Target, an aminomethyltransferase beta-barrel domain-containing protein from Micrococcales (possibly a single domain of it): MGTDTKTNTVTIGTAELLGVNVIVGDHARWCGPAPEGEVDVLAQVRAHGEQYRAKAWAQGEDLHVHLSESIRGVAPGQSVVLYDDTRVIGSATISSTDRIKRKRPCPQGRRPFRTSR

Starting antibody Fv: VH: QVQLQQPGAELVKPGASVKLSCKASGYTFTDQAMHWVKQRPGHGLEWIGEIYPEDGETNYNEKIQKKATLTADKSSSTAFMQLSSLTSEDSAVYYCARSGQLGEIDVWGAGTTVTVSS VL: DILLTQSPAILSVSPGERVSFSCRASQSVDIDLHWYQQRTNGSPRLLIKYVRYPESGIPSRFSGSGSGTDFTLSINSVESEDIANYYCQQDDSKPYTFGSGTKLEIK

In silico complex, binder last:
Amino acid sequence: MGTDTKTNTVTIGTAELLGVNVIVGDHARWCGPAPEGEVDVLAQVRAHGEQYRAKAWAQGEDLHVHLSESIRGVAPGQSVVLYDDTRVIGSATISSTDRIKRKRPCPQGRRPFRTSR
Amino acid sequence: QVQLQQPGAELVKPGASVKLSCKASGYTFTDQAMHWVKQRPGHGLEWIGEIYPEDGETNYNEKIQKKATLTADKSSSTAFMQLSSLTSEDSAVYYCARSGQLGEIDVWGAGTTVTVSS
Amino acid sequence: DILLTQSPAILSVSPGERVSFSCRASQSVDIDLHWYQQRTNGSPRLLIKYVRYPESGIPSRFSGSGSGTDFTLSINSVESEDIANYYCQQDDSKPYTFGSGTKLEIK
Repeated sequence: MGTDTKTNTVTIGTAELLGVNVIVGDHARWCGPAPEGEVDVLAQVRAHGEQYRAKAWAQGEDLHVHLSESIRGVAPGQSVVLYDDTRVIGSATISSTDRIKRKRPCPQGRRPFRTSR
Repeated sequence: QVQLQQPGAELVKPGASVKLSCKASGYTFTDQAMHWVKQRPGHGLEWIGEIYPEDGETNYNEKIQKKATLTADKSSSTAFMQLSSLTSEDSAVYYCARSGQLGEIDVWGAGTTVTVSS
Repeated sequence: DILLTQSPAILSVSPGERVSFSCRASQSVDIDLHWYQQRTNGSPRLLIKYVRYPESGIPSRFSGSGSGTDFTLSINSVESEDIANYYCQQDDSKPYTFGSGTKLEIK
């Protein structure tokens, strides 16, 4: 995904249009011991932005965050912050993102979760 | 902890049917599809099909669909596979396995060894 | 049906060596390619999903790469507990299929 300056336009890639549901971060920092195994978290990319349900796990200095639904406005270089309810538990610098096509949507009653205001 | 509990063994006669169970725990049963996979000695892994317990929708591997019927009981959080008209080619280990959040098969039962013998 | 061809059938290595497992698809599966480990008398265990994303709890010595039709699972320093069969699996199109497997042995 890139910028094409030849036509003075920005080529918007699929991730910007449809969002991403996979975030990998590096330089992970934890507010306590790194979690053992997979944890259910709320993930936030921008200050005062929405928080999204995700599953996260540490692998060395890397942080893996797999969101329950796709979100837009996520790019490498930004920070991802993880919450347990209202408590920050860790953060990382986003190194890559991806959009994985969901097989049939499974969760009933699912909706975006917003807690930052 | 997500667990898929399967009986260890079933001994059946040729021509008979068997109904294999897979009891799920540690997650919301209706949120995730359940897959069934066959493994014969020396033959690797073969996908049989999947069921979505929420509404009972199934998708079968067309080459083996005539052998298997997948069902799910929401009240007991149990998936079932009935295999019919058994022959020696149906002797195998049969796994149930759950889909993860994005659809990948992520958790497997220990498998049921079905032996078809007269 | 998408055929997944794994090669070689058997890898024999010494502890601490790097190994790579190859999986080639008969047509593009995009990134819908997953790797499983199966130890003797065990059930399959998801290692790497969507080509390169490790499942929770998987040691960092395991990694995956590739896209489209050509995929690789790597162990950067083999340990004795890694003795197992390794399978790739695609879920890009039904029926879902598994590769024929590669057995890892320790010399």

Numbering is sequential along each chain. Binder residues are marked VH or VL, and unmarked residues belong to the target.

The site comprised a strand surface, including V22, V24, W57 and H66, and neighboring loops, notably the basic stretch from R99 to R104. At the start, CDR-L2 lay across the strands, CDR-H3 reached both L67 and the basic loop, and acidic binder residues paired with K103 and R104. All structures and binding outcomes described here came from computational prediction, not measurement.

## Step 1: VH 32

VH Q32->R, in CDR-H1, was predicted to be neutral and was not kept. The glutamine had only grazed C106, while the arginine sat near the similarly charged K55, offering no favorable pairing.

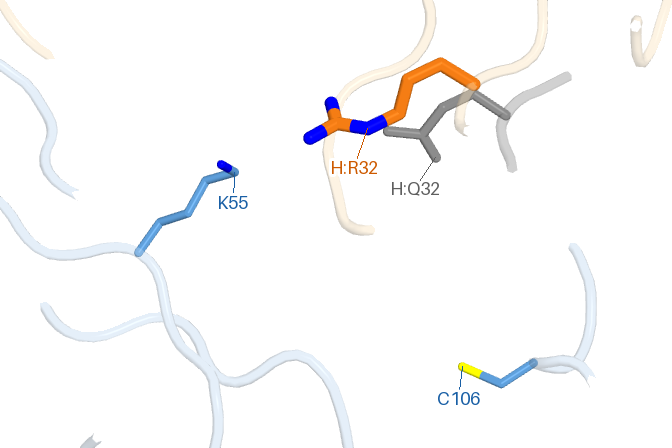
VH Q32->R is shown with K55 and C106, with the old side chain in gray, the new in orange and target residues in blue. The close-ups each come from a single predicted structure, whose polar contacts are dashed; the text counts only contacts that most of the models share.

## Step 2: VH 101 and 103

Together, VH Q101->I and VH G103->E in CDR-H3 scored above the starting design and became the baseline. Isoleucine traded the glutamine's hydrogen bonds for packing against A54, K55, H66, L67 and S68. Where glycine had made little contact, glutamate lay against R102 and K103 and hydrogen-bonded to the K103 and R104 backbone. The pose shifted, moving VH L102 from the basic loop to N21 and H66. Either mutation could have supplied the gain.

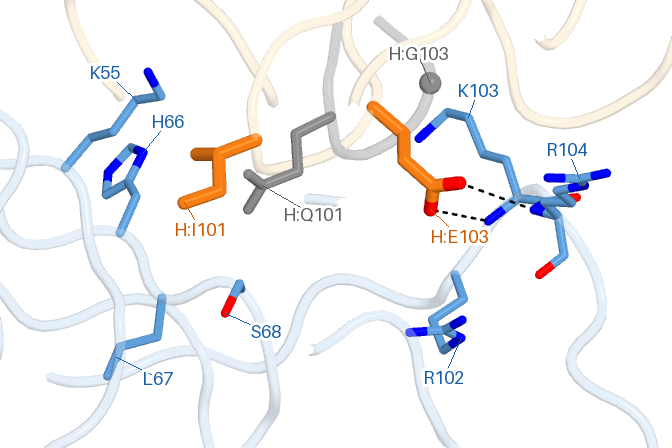
VH Q101->I and VH G103->E are shown with K55, H66 to S68, and R102 to R104.

## Step 3: VH 103

VH E103->L scored far below the baseline. Leucine rested against R102 and R104, but its side chain could not hydrogen-bond to the loop backbone. The pose moved, and K103 lost its hydrogen bond with VL Y50 and salt bridge with VL D91, suggesting that a polar group here helped anchor the loop.

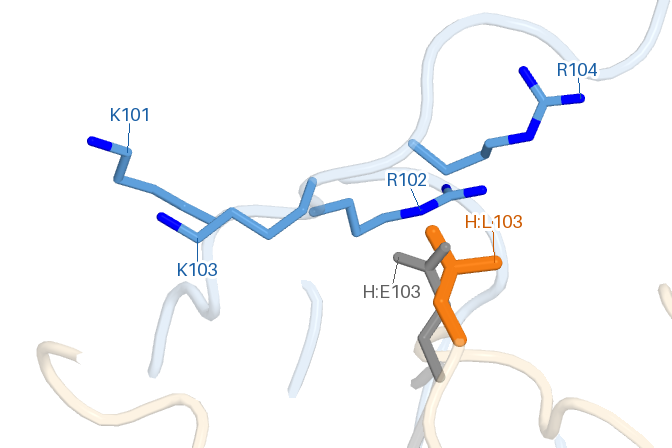
VH E103->L is shown with K101 to R104.

## Step 4: VL 31

In CDR-L1, VL I31->K was predicted to be beneficial and was carried forward. Isoleucine had scarcely reached D98 and I100. Lysine formed a salt bridge with D98, hydrogen-bonded to the R99 backbone and packed against I100, apparently making use of both its charged tip and its aliphatic stem.

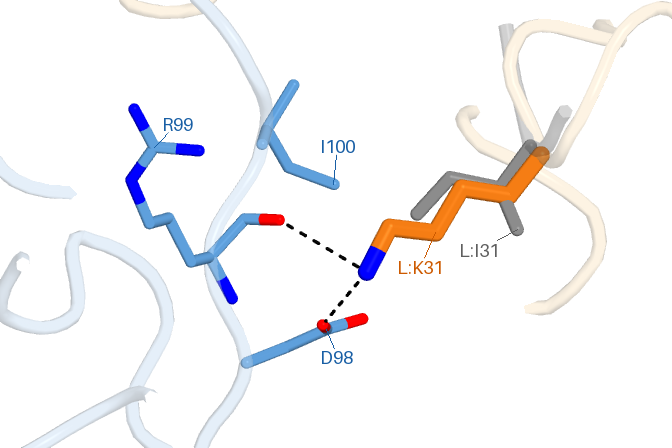
VL I31->K is shown with D98, R99 and I100.

## Step 5: VL 91

The CDR-L3 mutation VL D91->Y scored below the baseline. Aspartate had held K103 in a salt bridge, whereas tyrosine hardly met it, and the VL Y50 hydrogen bond to K103 also disappeared. This lysine seemed to favor an acidic partner.

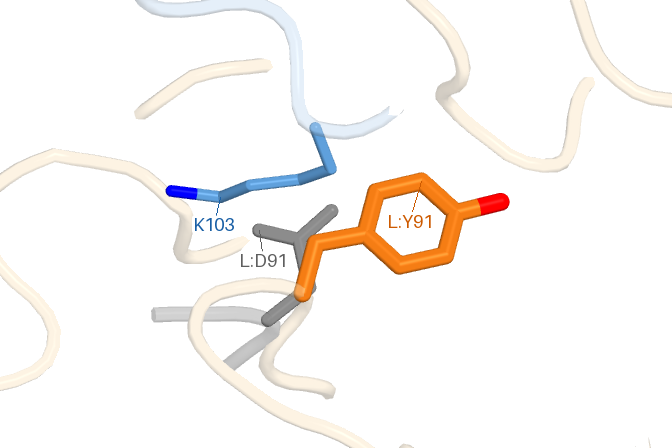
VL D91->Y is shown with K103.

## Step 6: VL 31 and 32

Combining VL K31->Y with VL D32->E was predicted to be deleterious. Tyrosine kept the I100 packing and bonded to the K101 backbone, but gave up the links to D98 and R99. That loss may have outweighed the glutamate's new salt bridge with K103, although the mutations were not separated.

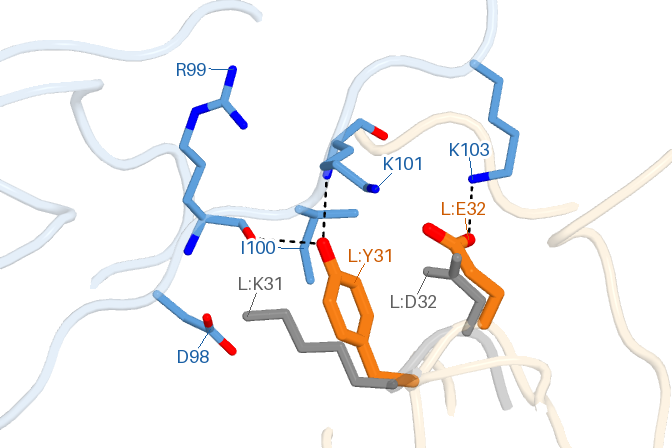
VL K31->Y and VL D32->E are shown with D98 to K101 and K103.

## Step 7: VL 31 and 53

VL K31->R with VL Y53->N scored below the baseline. Arginine preserved the bonds to D98 and R99 but not the I100 packing. In CDR-L2, asparagine made no lasting contact where tyrosine had covered V22 and V24 and hydrogen-bonded to D98. Losing the ring was a plausible cause, but it was not tested alone.

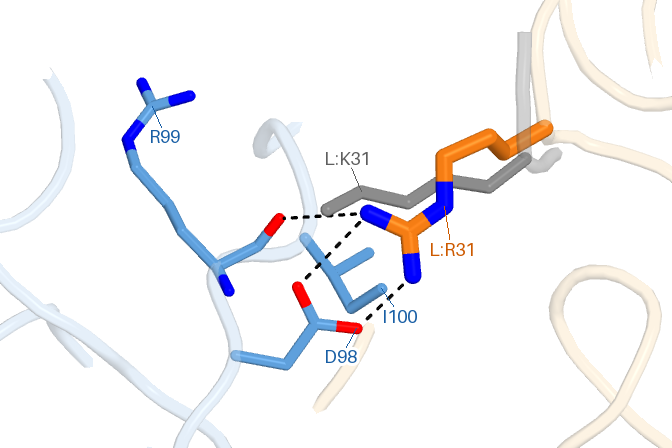
VL K31->R is shown with D98, R99 and I100.

## Step 8: VL 55

VL E55->A, in CDR-L2, scored above the baseline and was retained. Glutamate had sat close to the acidic E38. Alanine only brushed W57, so the benefit probably came from relieving repulsion. The VL I58 backbone also gained a hydrogen bond to Q59.

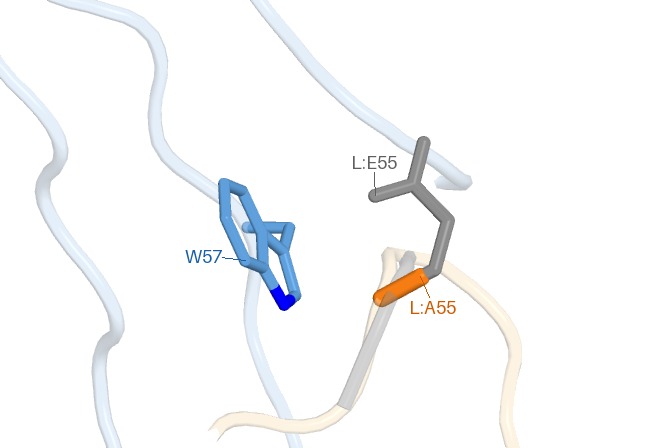
VL E55->A is shown with W57.

## Step 9: VH 55

VH D55->Q scored about level with the baseline and was not adopted. This CDR-H2 position lost its salt bridge with R104 and found no steady replacement, suggesting that the pairing was dispensable.

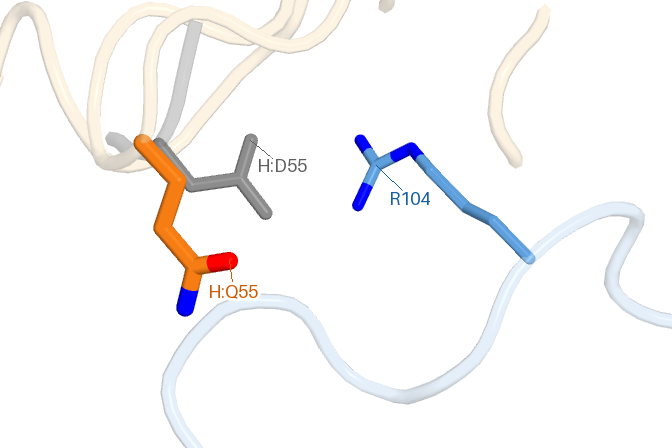
VH D55->Q is shown with R104.

## Step 10: VL 49 and 96

The pair VL K49->H and VL Y96->F was predicted to be strongly deleterious. Histidine lay against W57 and H66 as the framework lysine had, and phenylalanine in CDR-L3, like tyrosine, only skimmed K103. The contacts did not explain the large drop.

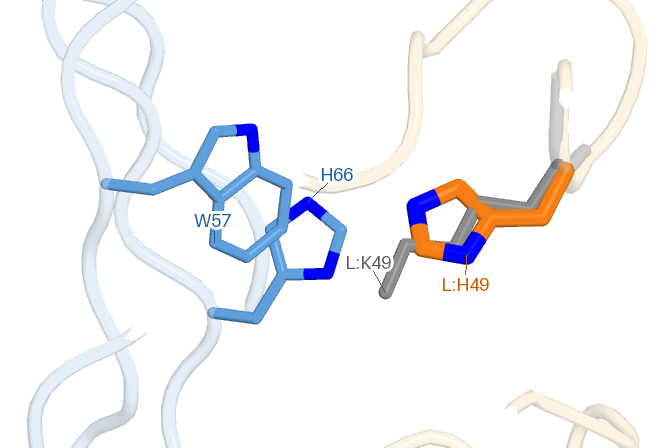
VL K49->H is shown with W57 and H66.

## Step 11: VH 57

The charge reversal VH E57->R was predicted to be neutral, leaving the baseline unchanged. A salt bridge with R104 gave way to two neighboring positive charges, and the VH D55 bridge was lost too. Pairing with the R104 side chain appeared to contribute little.

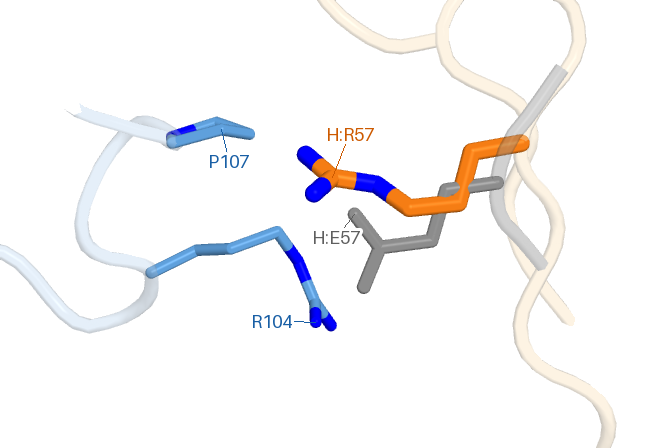
VH E57->R is shown with R104 and P107.

## Step 12: VH 52

VH Y52->D scored on a par with the baseline and was not kept. Tyrosine packing against R104 was exchanged for a salt bridge with R110, while VH D55 and VH E103 lost bonds to R104. The gains and losses may have cancelled.

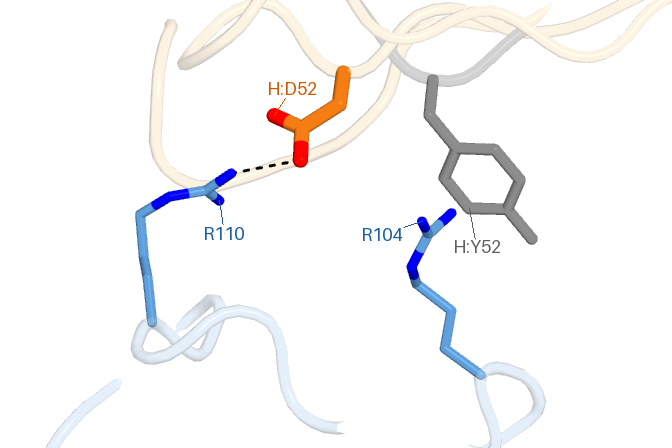
VH Y52->D is shown with R104 and R110.

## Step 13: VH 102 and VL 55

With VH L102->D and VL A55->I, the design scored below the baseline. Leucine had lain against N21 and H66; aspartate hydrogen-bonded to H66, touched I100 and paired with R102. However, the adjacent VH I101 lost its packing with A54, L67 and S68, perhaps the greater cost. VL I55 contacted W57 as faintly as alanine had, but its contribution could not be excluded.

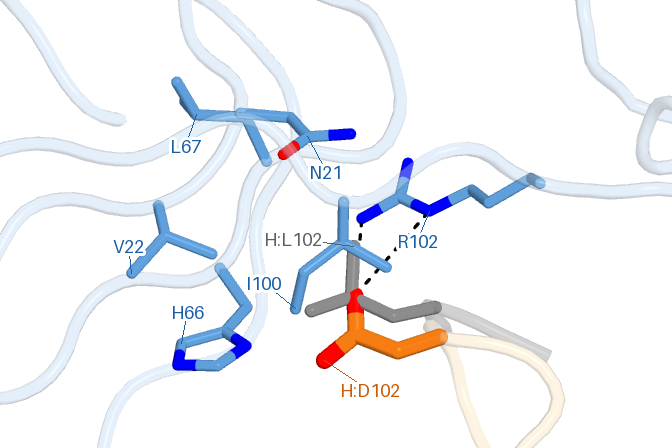
VH L102->D is shown with N21, V22, H66, L67, I100 and R102.

## Step 14: VH 101

VH I101->V was predicted to be neutral, and isoleucine stayed. The shorter valine lost A54 but still met K55, H66, L67 and S68, which apparently sufficed.

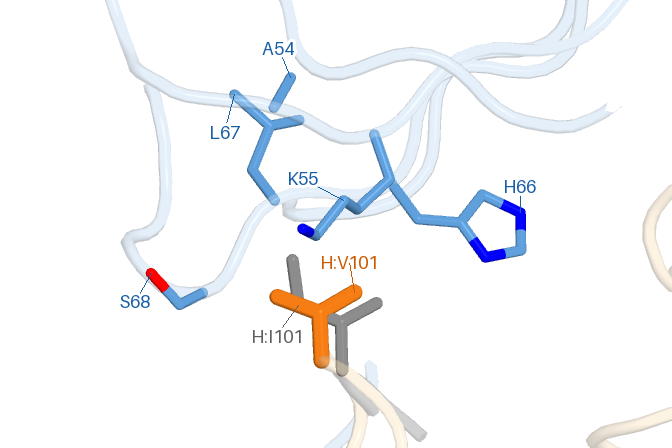
VH I101->V is shown with A54, K55 and H66 to S68.

## Step 15: VH 103

VH E103->D scored about the same as the baseline and was not carried forward. Aspartate kept the bond to the K103 backbone, lost that to R104 and added a salt bridge with R102. Set beside the leucine result, this suggested that the carboxylate mattered more than side-chain length.

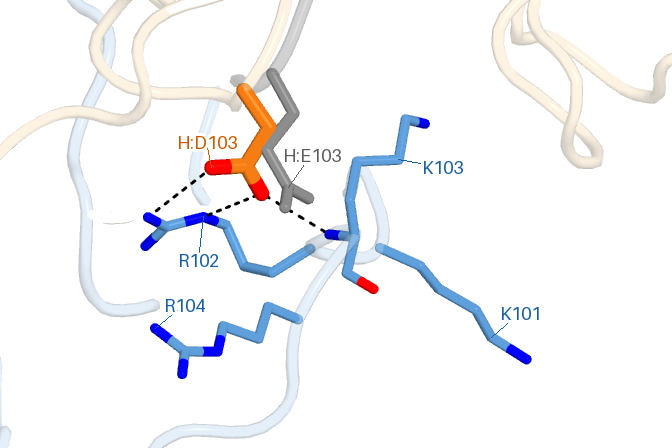
VH E103->D is shown with K101 to R104.

## Step 16: VL 54

In CDR-L2, VL P54->W was predicted to be deleterious. Tryptophan still lay against Q59 and H64, but the backbone hydrogen bond to W57 vanished, as did VL Y53 packing with V24. The compact, rigid proline may have held this loop in position.

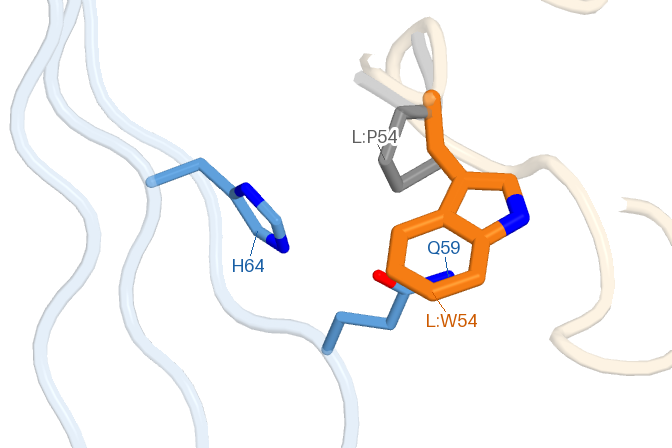
VL P54->W is shown with Q59 and H64.

## Step 17: VL 55 and 96

VL A55->Q together with VL Y96->F scored below the baseline. Glutamine grazed E38 as well as W57, and phenylalanine lost the tyrosine's marginal contact with K103. These small differences offered no clear explanation. VL Y96->F had also been part of step 10, but was never isolated.

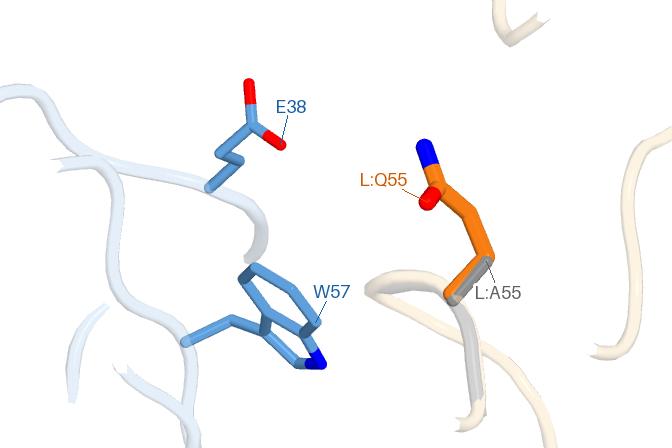
VL A55->Q is shown with E38 and W57.

## Final design and target preferences

The best design was the baseline set in step 8. It carried VH Q101->I, VH G103->E, VL I31->K and VL E55->A, scored far above the start and had a confidently predicted interface.

Final Fv: VH: QVQLQQPGAELVKPGASVKLSCKASGYTFTDQAMHWVKQRPGHGLEWIGEIYPEDGETNYNEKIQKKATLTADKSSSTAFMQLSSLTSEDSAVYYCARSGILEEIDVWGAGTTVTVSS VL: DILLTQSPAILSVSPGERVSFSCRASQSVDKDLHWYQQRTNGSPRLLIKYVRYPASGIPSRFSGSGSGTDFTLSINSVESEDIANYYCQQDDSKPYTFGSGTKLEIK

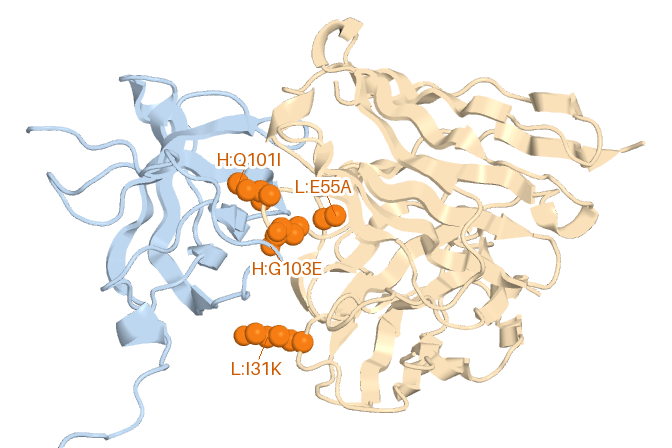
The final complex is shown with the target in pale blue, the binder in pale orange and mutated side chains as orange spheres.

Along the basic loop, the predictions favored charged side chains that also reached the target backbone: glutamate or aspartate at VH 103, and lysine at VL 31, where it paired with D98. They also favored aspartate at VL 91, opposite K103. In contrast, the CDR-H2 contacts with R104 could be altered with little predicted effect.

On the strands, the favored designs had isoleucine or valine at VH 101, proline at VL 54 and a small, uncharged alanine at VL 55. They also retained nonpolar VH L102 and aromatic VL Y53, along with VL K49 and VL Y96, although the evidence for these came only from paired mutations. The predictions argued against an acid facing E38, a nonpolar replacement for the carboxylate at VH 103, and bulky aromatics at VL 54 or VL 91.